Gripping a helical surface that mixes hydrocarbon side chains with polar and charged ones means covering the greasy parts without stranding groups that need water or a hydrogen-bond partner. This is the problem posed by the site considered here, on a single-stranded DNA endonuclease from Alphaproteobacteria. All structures and effects described come from a structural model, so they are plausible predictions that no measurement has checked.

The target sequence: MILLPPSLRALLLINGAAETETDYVPVVKFFNPLGAGRWLVTEMDKDGDTLFGLADLGEPELGSFSLAEIEAVRLPLGLTIERDLHFATGFPLSVWAETARHTGSIAAAETLLKVIARRDGGGS

The starting design, a 68-residue minibinder: MKLTPEEKERAAQRIVDAGTTEDKARAAVAIVSGQDPSPETLEEIADWIIWLIDNRGLADPEVRRARQ

A model of the two together, with the target as the first chain:
């Protein structure tokens, strides 16, 4: 799996190059298929490696993290960190960070934000 | 401190009153109750959830259009 396709990399670089700090909607989510690790990413620095977003390795934390370090992770059975192909959100990173702080994890925040975003009476 | 059913119901009712369904409000309270918050902390989280309901249109353009 290509963890960060060229189109998503370009969006992250554009966000990271902006002259004004902006509360971006997360562009991509990475996750550990065998565990708790989750990353929501909004920006990439001009070095092409330093990402900014919300990371949860047991405690959600805003900050910078390395794409290369995520790509280098090796899990049992030949598994690696994956990109969530179904991830879509309209909530900005600040909302994710605060919701994760209140719920204790990115996973719980995602569940809560999906409930809030769900159309009333829409069902599935 | 364990939350009572009454404390959970009060929080859920506040969230309903902010303009959502009982189903959503109860689901939201259930999710945050898993952290076993104090009653005071539950009310602070309810305030956050109410803010999310009031501002979900900013974060979900489709929902905003539906309200018009």
């Amino acid at each position: 799996m290509i963890l960060l396709p060229p189109s998503l990399r370009a969006l992250l670089l554009i966000n990271g190059a902006a002259e004004t700090e902006t509360d971006y909607v997360p562009v991509v989510k990475f996750f550990n298929p065998l565990g708790a690790g989750r990353w929501l990413v909004t920006e990439m620095d001009k070095d092409g490696d330093t990402l900014f977003g919300l990371a949860d390795l047991g405690e959600p934390e805003l900050g910078s993290f390395s794409l290369a370090e995520i790509e280098a992770v090796r899990l049992p059975l030949g598994l690696t960190i994956e990109r969530d192909l179904h991830f879509a959100t309209g909530f900005p990173l600040s909302v994710w960070a605060e919701t994760a702080r209140h719920t204790g994890s990115i996973a719980a925040a995602e569940t809560l934000l999906k409930v809030i975003a769900r159309r009333d009476g829409g069902g599935s | 401190m364990k939350l009572t059913p009454e404390e959970k119901e009060r929080a859920a009712q506040r969230i309903v009153d902010a303009g959502t369904t009982e189903d959503k409000a109860r689901a939201a309270v259930a999710i945050v109750s898993g952290q076993d918050p104090s009653p005071e902390t539950l009310e602070e989280i309810a305030d956050w959830i109410i803010w999310l309901i009031d501002n979900r249109g900013l974060a979900d353009p489709e929902v905003r259009r539906a309200r018009q």

Every substitution is in the binder, and each mutant is made from the running best and compared with it.

## Mutant 1: T20L

The binder's Thr20 sits in a loop and only grazes target Asp120. With T20L, predicted affinity increases greatly, and this mutant becomes the running best. Leu20 rests against target Ile116, and the binder shifts so that its Leu58 meets target Phe91 and Ile116. The added nonpolar burial probably outweighs the losses, which include a salt bridge from binder Lys24 to target Asp120.

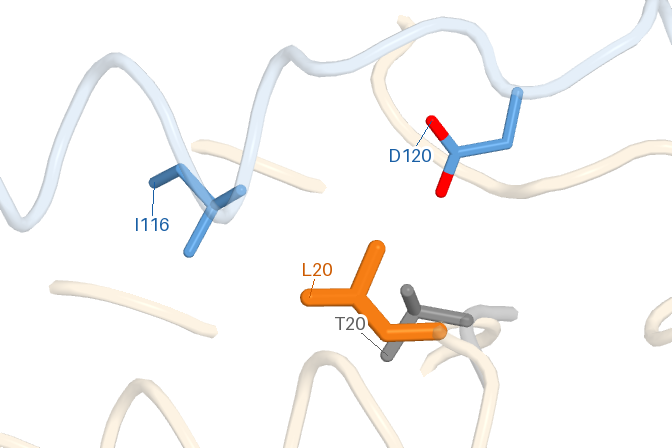
T20L beside Ile116 and Asp120, with the old side chain in gray, the new one in orange and target residues in blue. Throughout, dashed lines are the polar contacts of just the one model drawn; the text counts only contacts that most of the models share.

## Mutant 2: I31R and L58M

I31R replaces a helix 2 residue lying on target Thr111, Leu112 and Val115, while L58M alters a loop contact with target Phe91, Ile116 and Ala117. The pair is predicted to be very harmful. In a shifted pose, Arg31 keeps only Thr111, and Met58 trades its packing for a backbone hydrogen bond to target Ser94. Lost hydrophobic contact at either position could be responsible.

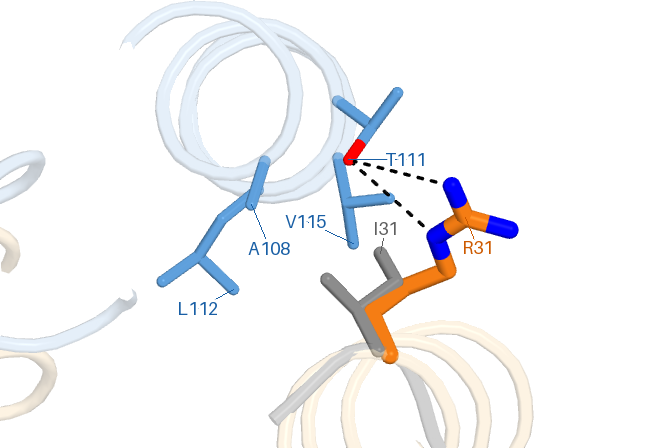
I31R with target Ala108, Thr111, Leu112 and Val115.

## Mutant 3: K24W and I45E

Lys24, on binder helix 2, lies against target Arg118 and hydrogen-bonds to its backbone; Ile45, on helix 3, touches target His102. Combining K24W with I45E decreases predicted affinity sharply. No reliable bound arrangement emerges, so lost hydrogen bonding, excess bulk and a partly buried charge all remain possible causes.

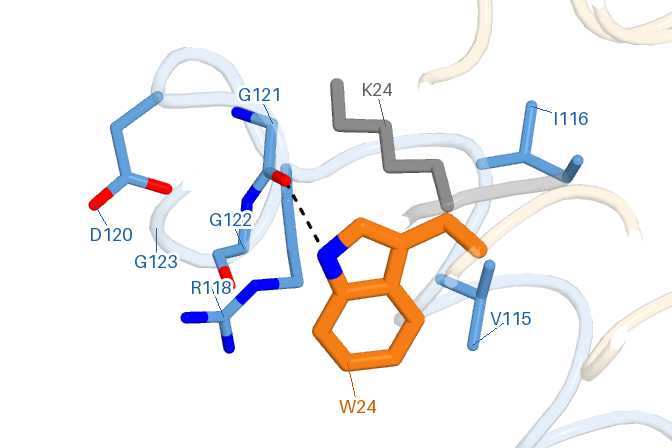
K24W near target Val115, Ile116, Arg118 and Asp120.

## Mutant 4: V32Y

V32Y enlarges a helix 2 residue that just brushes target Thr103 and Leu112. A large decrease in predicted affinity follows. Tyr32 contacts target His102 and Thr103 and hydrogen-bonds to the His102 backbone, but the binder moves and its Leu58 leaves target Ala117. The ring may fit only by unseating the rest of the interface.

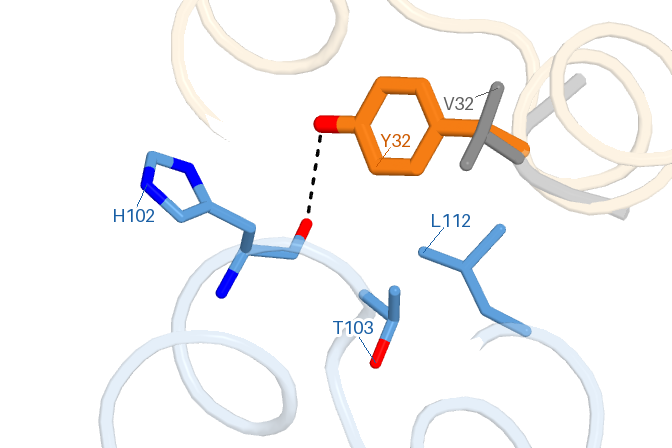
V32Y beside target His102, Thr103 and Leu112.

## Mutant 5: W48I and L58A

Trp48, on binder helix 3, covers target Val95, Glu98 and His102 and hydrogen-bonds to Thr99. Binder Leu58 touches target Phe91, Ile116 and Ala117. W48I and L58A together are predicted to be severely harmful, and the binder cannot be placed with confidence. Both remove nonpolar surface, a likely cost that cannot be divided between them.

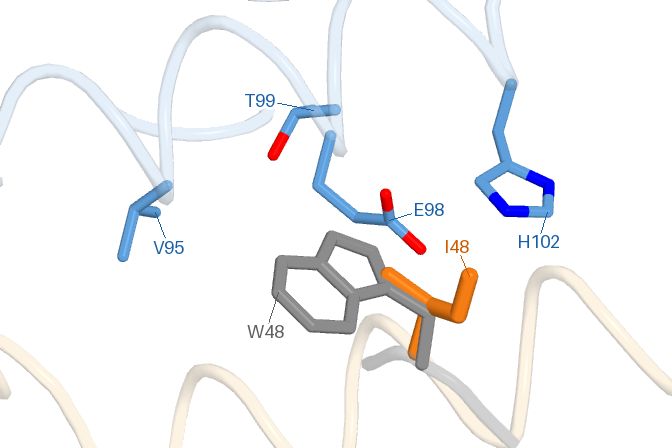
W48I with target Val95, Glu98, Thr99 and His102.

## Mutant 6: V32I and W48Q

V32I adds a carbon near target Thr103 and Leu112, and W48Q puts an amide in place of the indole bonded to target Thr99. Predicted affinity decreases steeply, leaving no dependable pose. Glutamine can donate a hydrogen bond but lacks the broad ring face, which may matter, although V32I could also contribute.

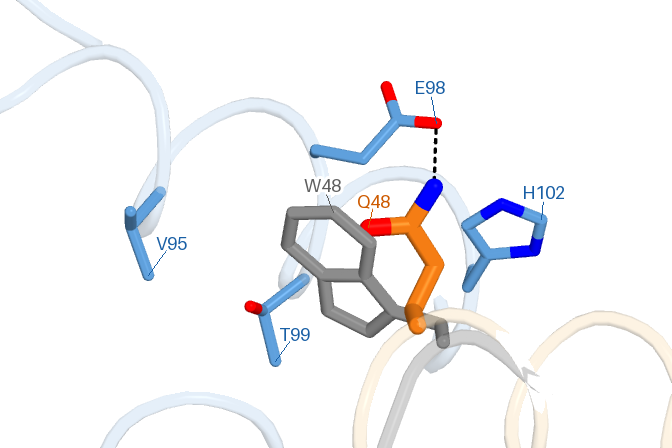
W48Q facing target Val95, Glu98, Thr99 and His102.

## Mutant 7: I31V

I31V trims a carbon from the side chain resting on target Thr111, Leu112 and Val115. The substitution is predicted to be harmless but offers no gain, so Ile31 stays. Val31 still reaches Thr111 and Leu112, and binder Val32 now settles against Leu112 too. A slightly smaller branched side chain apparently suffices.

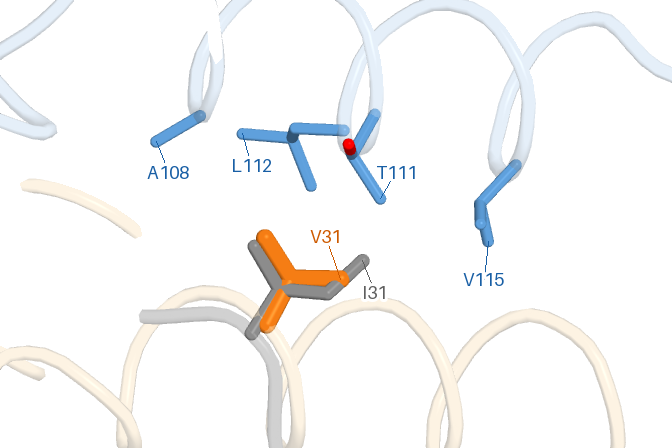
I31V among target Ala108, Thr111, Leu112 and Val115.

## Mutant 8: P61A

Pro61, in binder helix 4, makes only glancing contact with target Arg119. P61A is predicted to be very harmful. Ala61 has no lasting partner, and as the pose shifts, binder Leu20, Lys24 and Leu58 lose packing on target Ile116, Arg118 and Phe91, respectively. Local contacts do not explain this; proline's rigid backbone may help shape the binder.

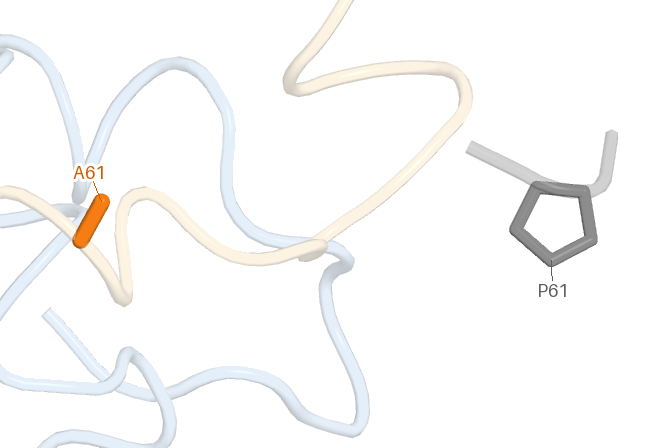
P61A with the old binder laid onto the new pose and no target residue near enough to draw.

## Mutant 9: A28L

On binder helix 2, Ala28 is just within reach of target Leu112, Val115 and Ile116. Predicted affinity decreases with A28L. Leucine presses against those same residues, but the binder shifts, parting its Leu20 from target Ile116 and its Gln35 from target Thr103. The larger side chain seems to act as a wedge.

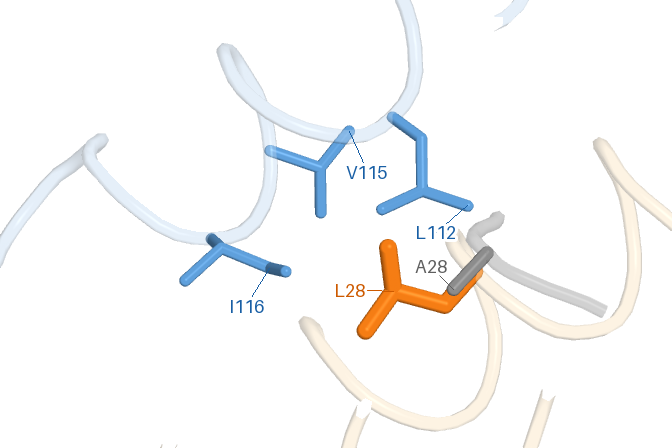
A28L opposite target Leu112, Val115 and Ile116.

## Mutant 10: W48R

W48R changes only the tryptophan that spans target Val95, Glu98, Thr99 and His102. Predicted affinity decreases greatly, and no trustworthy complex forms in the model. Arginine could in principle pair with Glu98, but a flexible, charged chain appears to be a poor replacement for the rigid indole.

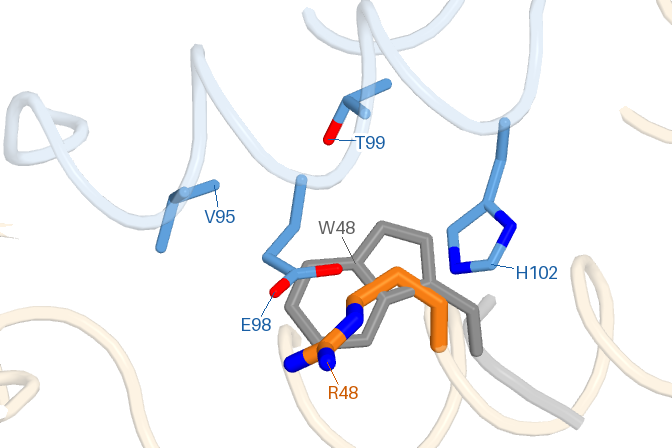
W48R alongside target Val95, Glu98, Thr99 and His102.

## Mutant 11: D23E and I45F

D23E lengthens a helix 2 residue with no steady target contact, and I45F makes the side chain touching target His102 aromatic. Together they are predicted to be helpful, and both enter the running best. Phe45 reaches target Leu112 as well as His102, while Glu23 has no stable partner in this structure. The ring's wider coverage is a plausible explanation, though neither substitution is tested alone.

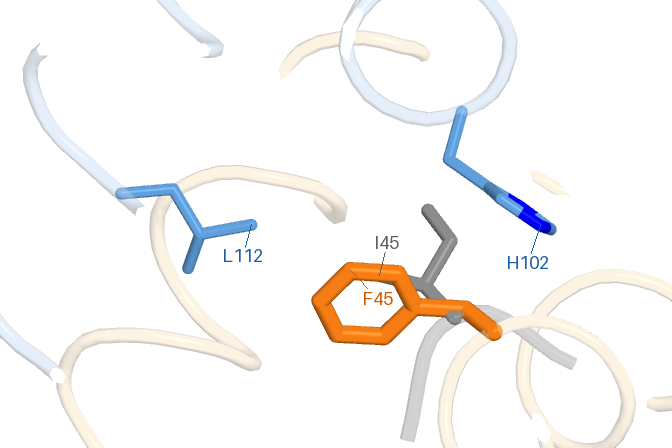
I45F with target His102 and Leu112.

## Mutant 12: K24Q

The binder's Lys24 now runs along target Val115, Ile116 and Arg118, hydrogen-bonding to the Arg118 backbone, with the like charge of Arg119 nearby. K24Q brings a large decrease in predicted affinity. Gln24 retains only Val115, and in the shifted pose binder Leu20 and Leu58 both leave Ile116. Losing the backbone bond may loosen this end of the interface.

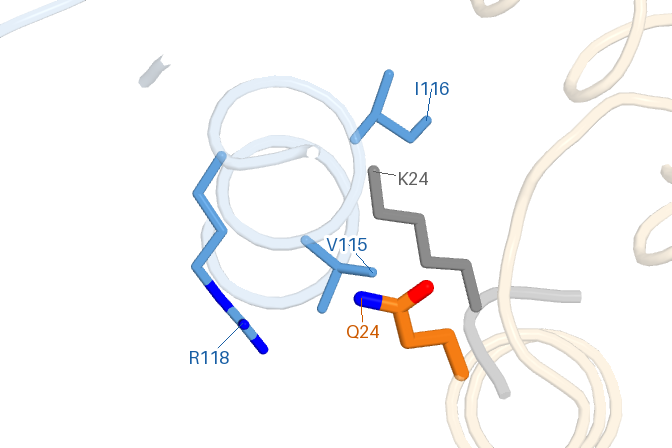
K24Q beside target Val115, Ile116 and Arg118.

## Mutant 13: W48L and R56I

W48L removes the indole over target Val95, Glu98 and His102. R56I, also on helix 3, replaces an arginine that leans on target Phe91 and hydrogen-bonds to the Gly90 backbone. The combination is predicted to be severely harmful, with the binder's position left uncertain. Neither new side chain can hydrogen-bond, and the result is consistent with the other Trp48 replacements.

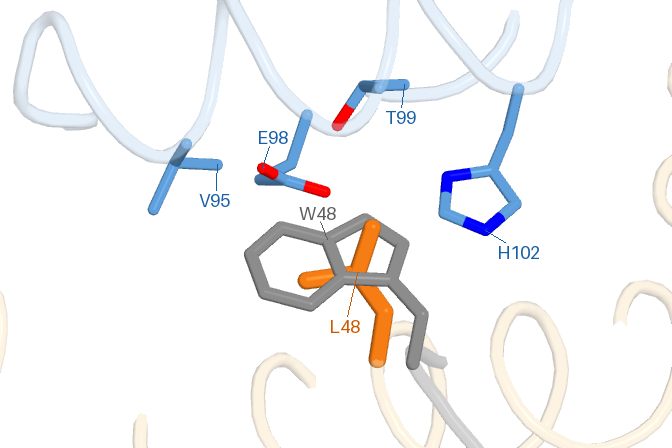
W48L near target Val95, Glu98, Thr99 and His102.

## Mutant 14: L52F

L52F places a ring at a helix 3 position that contacts target Val95. Predicted affinity decreases sharply. There is no credible pose from which to read a cause, but phenylalanine may be too wide and rigid for the space leucine occupies.

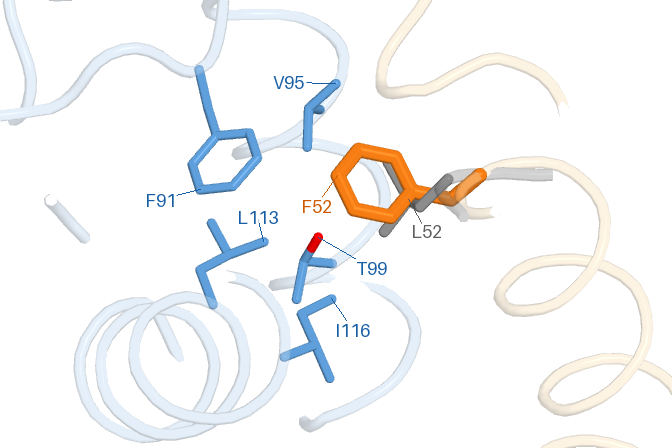
L52F among target Phe91, Val95, Thr99, Leu113 and Ile116.

## Mutant 15: I31A

In the running best, binder Ile31 touches target Thr103, Thr111 and Leu112. Cutting it back with I31A is predicted to be very harmful. Ala31 reaches only Leu112. Since valine is tolerated earlier, the position seems to need a minimum of nonpolar bulk that a methyl group cannot supply.

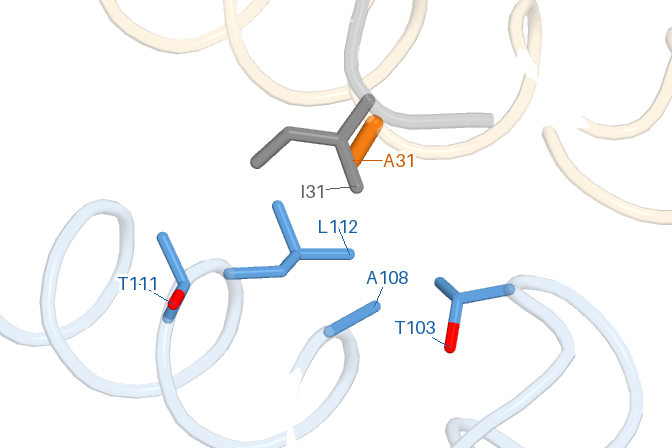
I31A with target Thr103, Ala108, Thr111 and Leu112.

## Mutant 16: R56Y

R56Y exchanges the arginine that contacts target Phe91 and the Gly90 backbone. Predicted affinity increases, and Tyr56 is carried forward. Its ring lies against target Phe91, Pro92 and Val95, while binder Leu52 regains target Ile116. This nonpolar corner probably gains more from an aromatic face than from the former hydrogen bond.

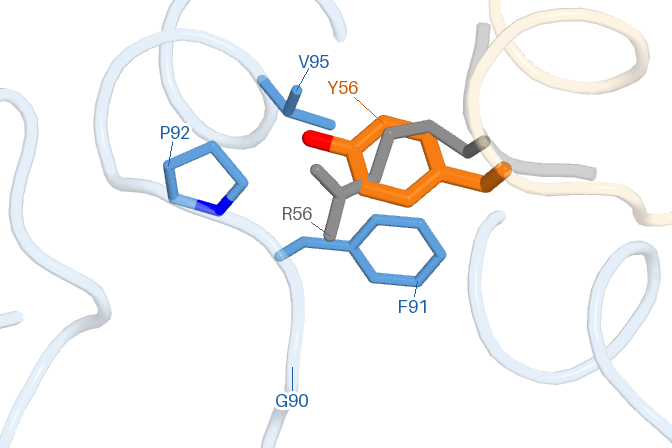
R56Y beside target Gly90, Phe91, Pro92 and Val95.

## Mutant 17: T21N and K24Q

T21N alters a loop residue that skims target Asp120, and K24Q replaces the lysine contacting target Val115 and Arg118. The pair is predicted to be harmless, and the running best is unchanged. Asn21 has no steady contact, but Gln24 now hydrogen-bonds to the backbones of Val115 and Arg118. That may explain the contrast with mutant 12, though either T21N or the presence of binder Tyr56 could underlie the difference.

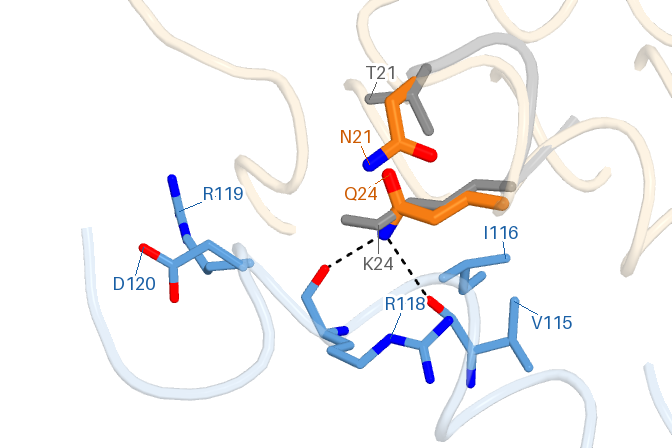
K24Q and T21N with target Val115, Ile116, Arg118, Arg119 and Asp120.

## Mutant 18: Q35L and Y56T

Gln35, on binder helix 2, touches target Thr103 and Gly104 and hydrogen-bonds to the Thr103 backbone; binder Tyr56 covers target Phe91, Pro92 and Val95. Under Q35L and Y56T, predicted affinity decreases greatly. Leu35 still touches Thr103 but cannot make the bond, and Thr56 scarcely reaches Phe91. Either loss, or both, could account for the result.

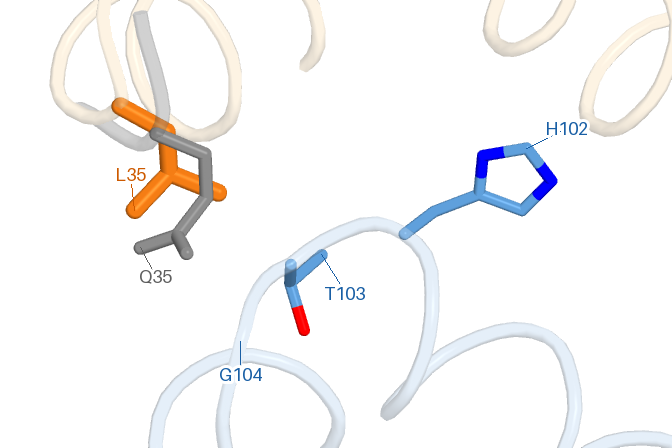
Q35L near target His102, Thr103 and Gly104.

## Mutant 19: A28Y

A28Y introduces a ring where alanine lightly touches target Leu112 and Ile116. It is predicted to be very harmful. Tyr28 contacts Leu112 and hydrogen-bonds to the target's Thr111 backbone, but the displaced binder loses its Leu20 contact with target Ile116 and the polar links from its Glu23 and Lys24 to target Arg118. As with leucine here, crowding is the likely cause.

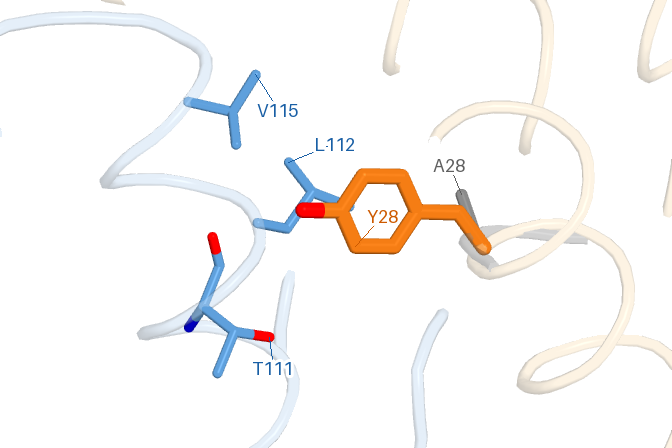
A28Y with target Thr111, Leu112 and Val115, the old binder laid onto the new pose.

## What the predictions favor

The best design overall is mutant 16, which carries T20L, D23E, I45F and R56Y and has far higher predicted affinity than the start.

Its sequence: MKLTPEEKERAAQRIVDAGLTEEKARAAVAIVSGQDPSPETLEEFADWIIWLIDNYGLADPEVRRARQ

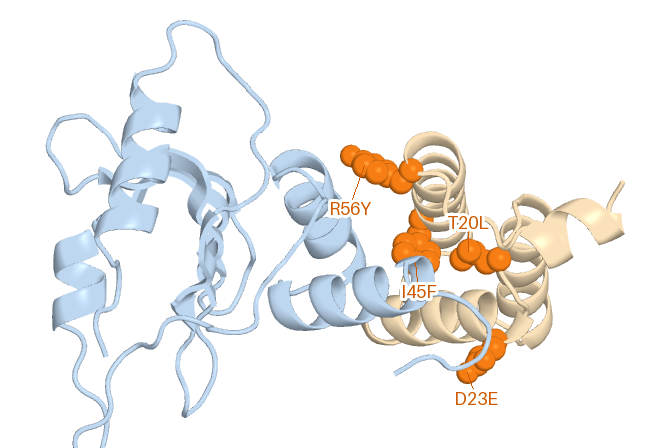
The final complex, with the target in pale blue, the binder in pale orange and side chains that differ from the start as orange spheres.

The predictions favor an aromatic face on binder helix 3: Phe45 on target His102 and Leu112, Trp48 across target Val95, Glu98 and His102 with a hydrogen bond to Thr99, and Tyr56 on target Phe91, Pro92 and Val95. Medium aliphatic side chains suit the neighboring surface, with binder Leu20, Leu52 and Leu58 around target Ile116, and isoleucine or valine at binder position 31 against target Thr111 and Leu112.

At the edges, the favored design uses hydrogen-bond donors at binder positions 24 and 35 to reach the backbones of target Arg118 and Thr103, and its Glu23 forms a salt bridge with Arg118. The predictions argue against replacing binder Trp48 or Pro61, shrinking position 31 to alanine, enlarging Ala28, or putting rings at positions 32 and 52. Added bulk appears useful only where it reaches nonpolar surface while leaving the main existing contacts in place.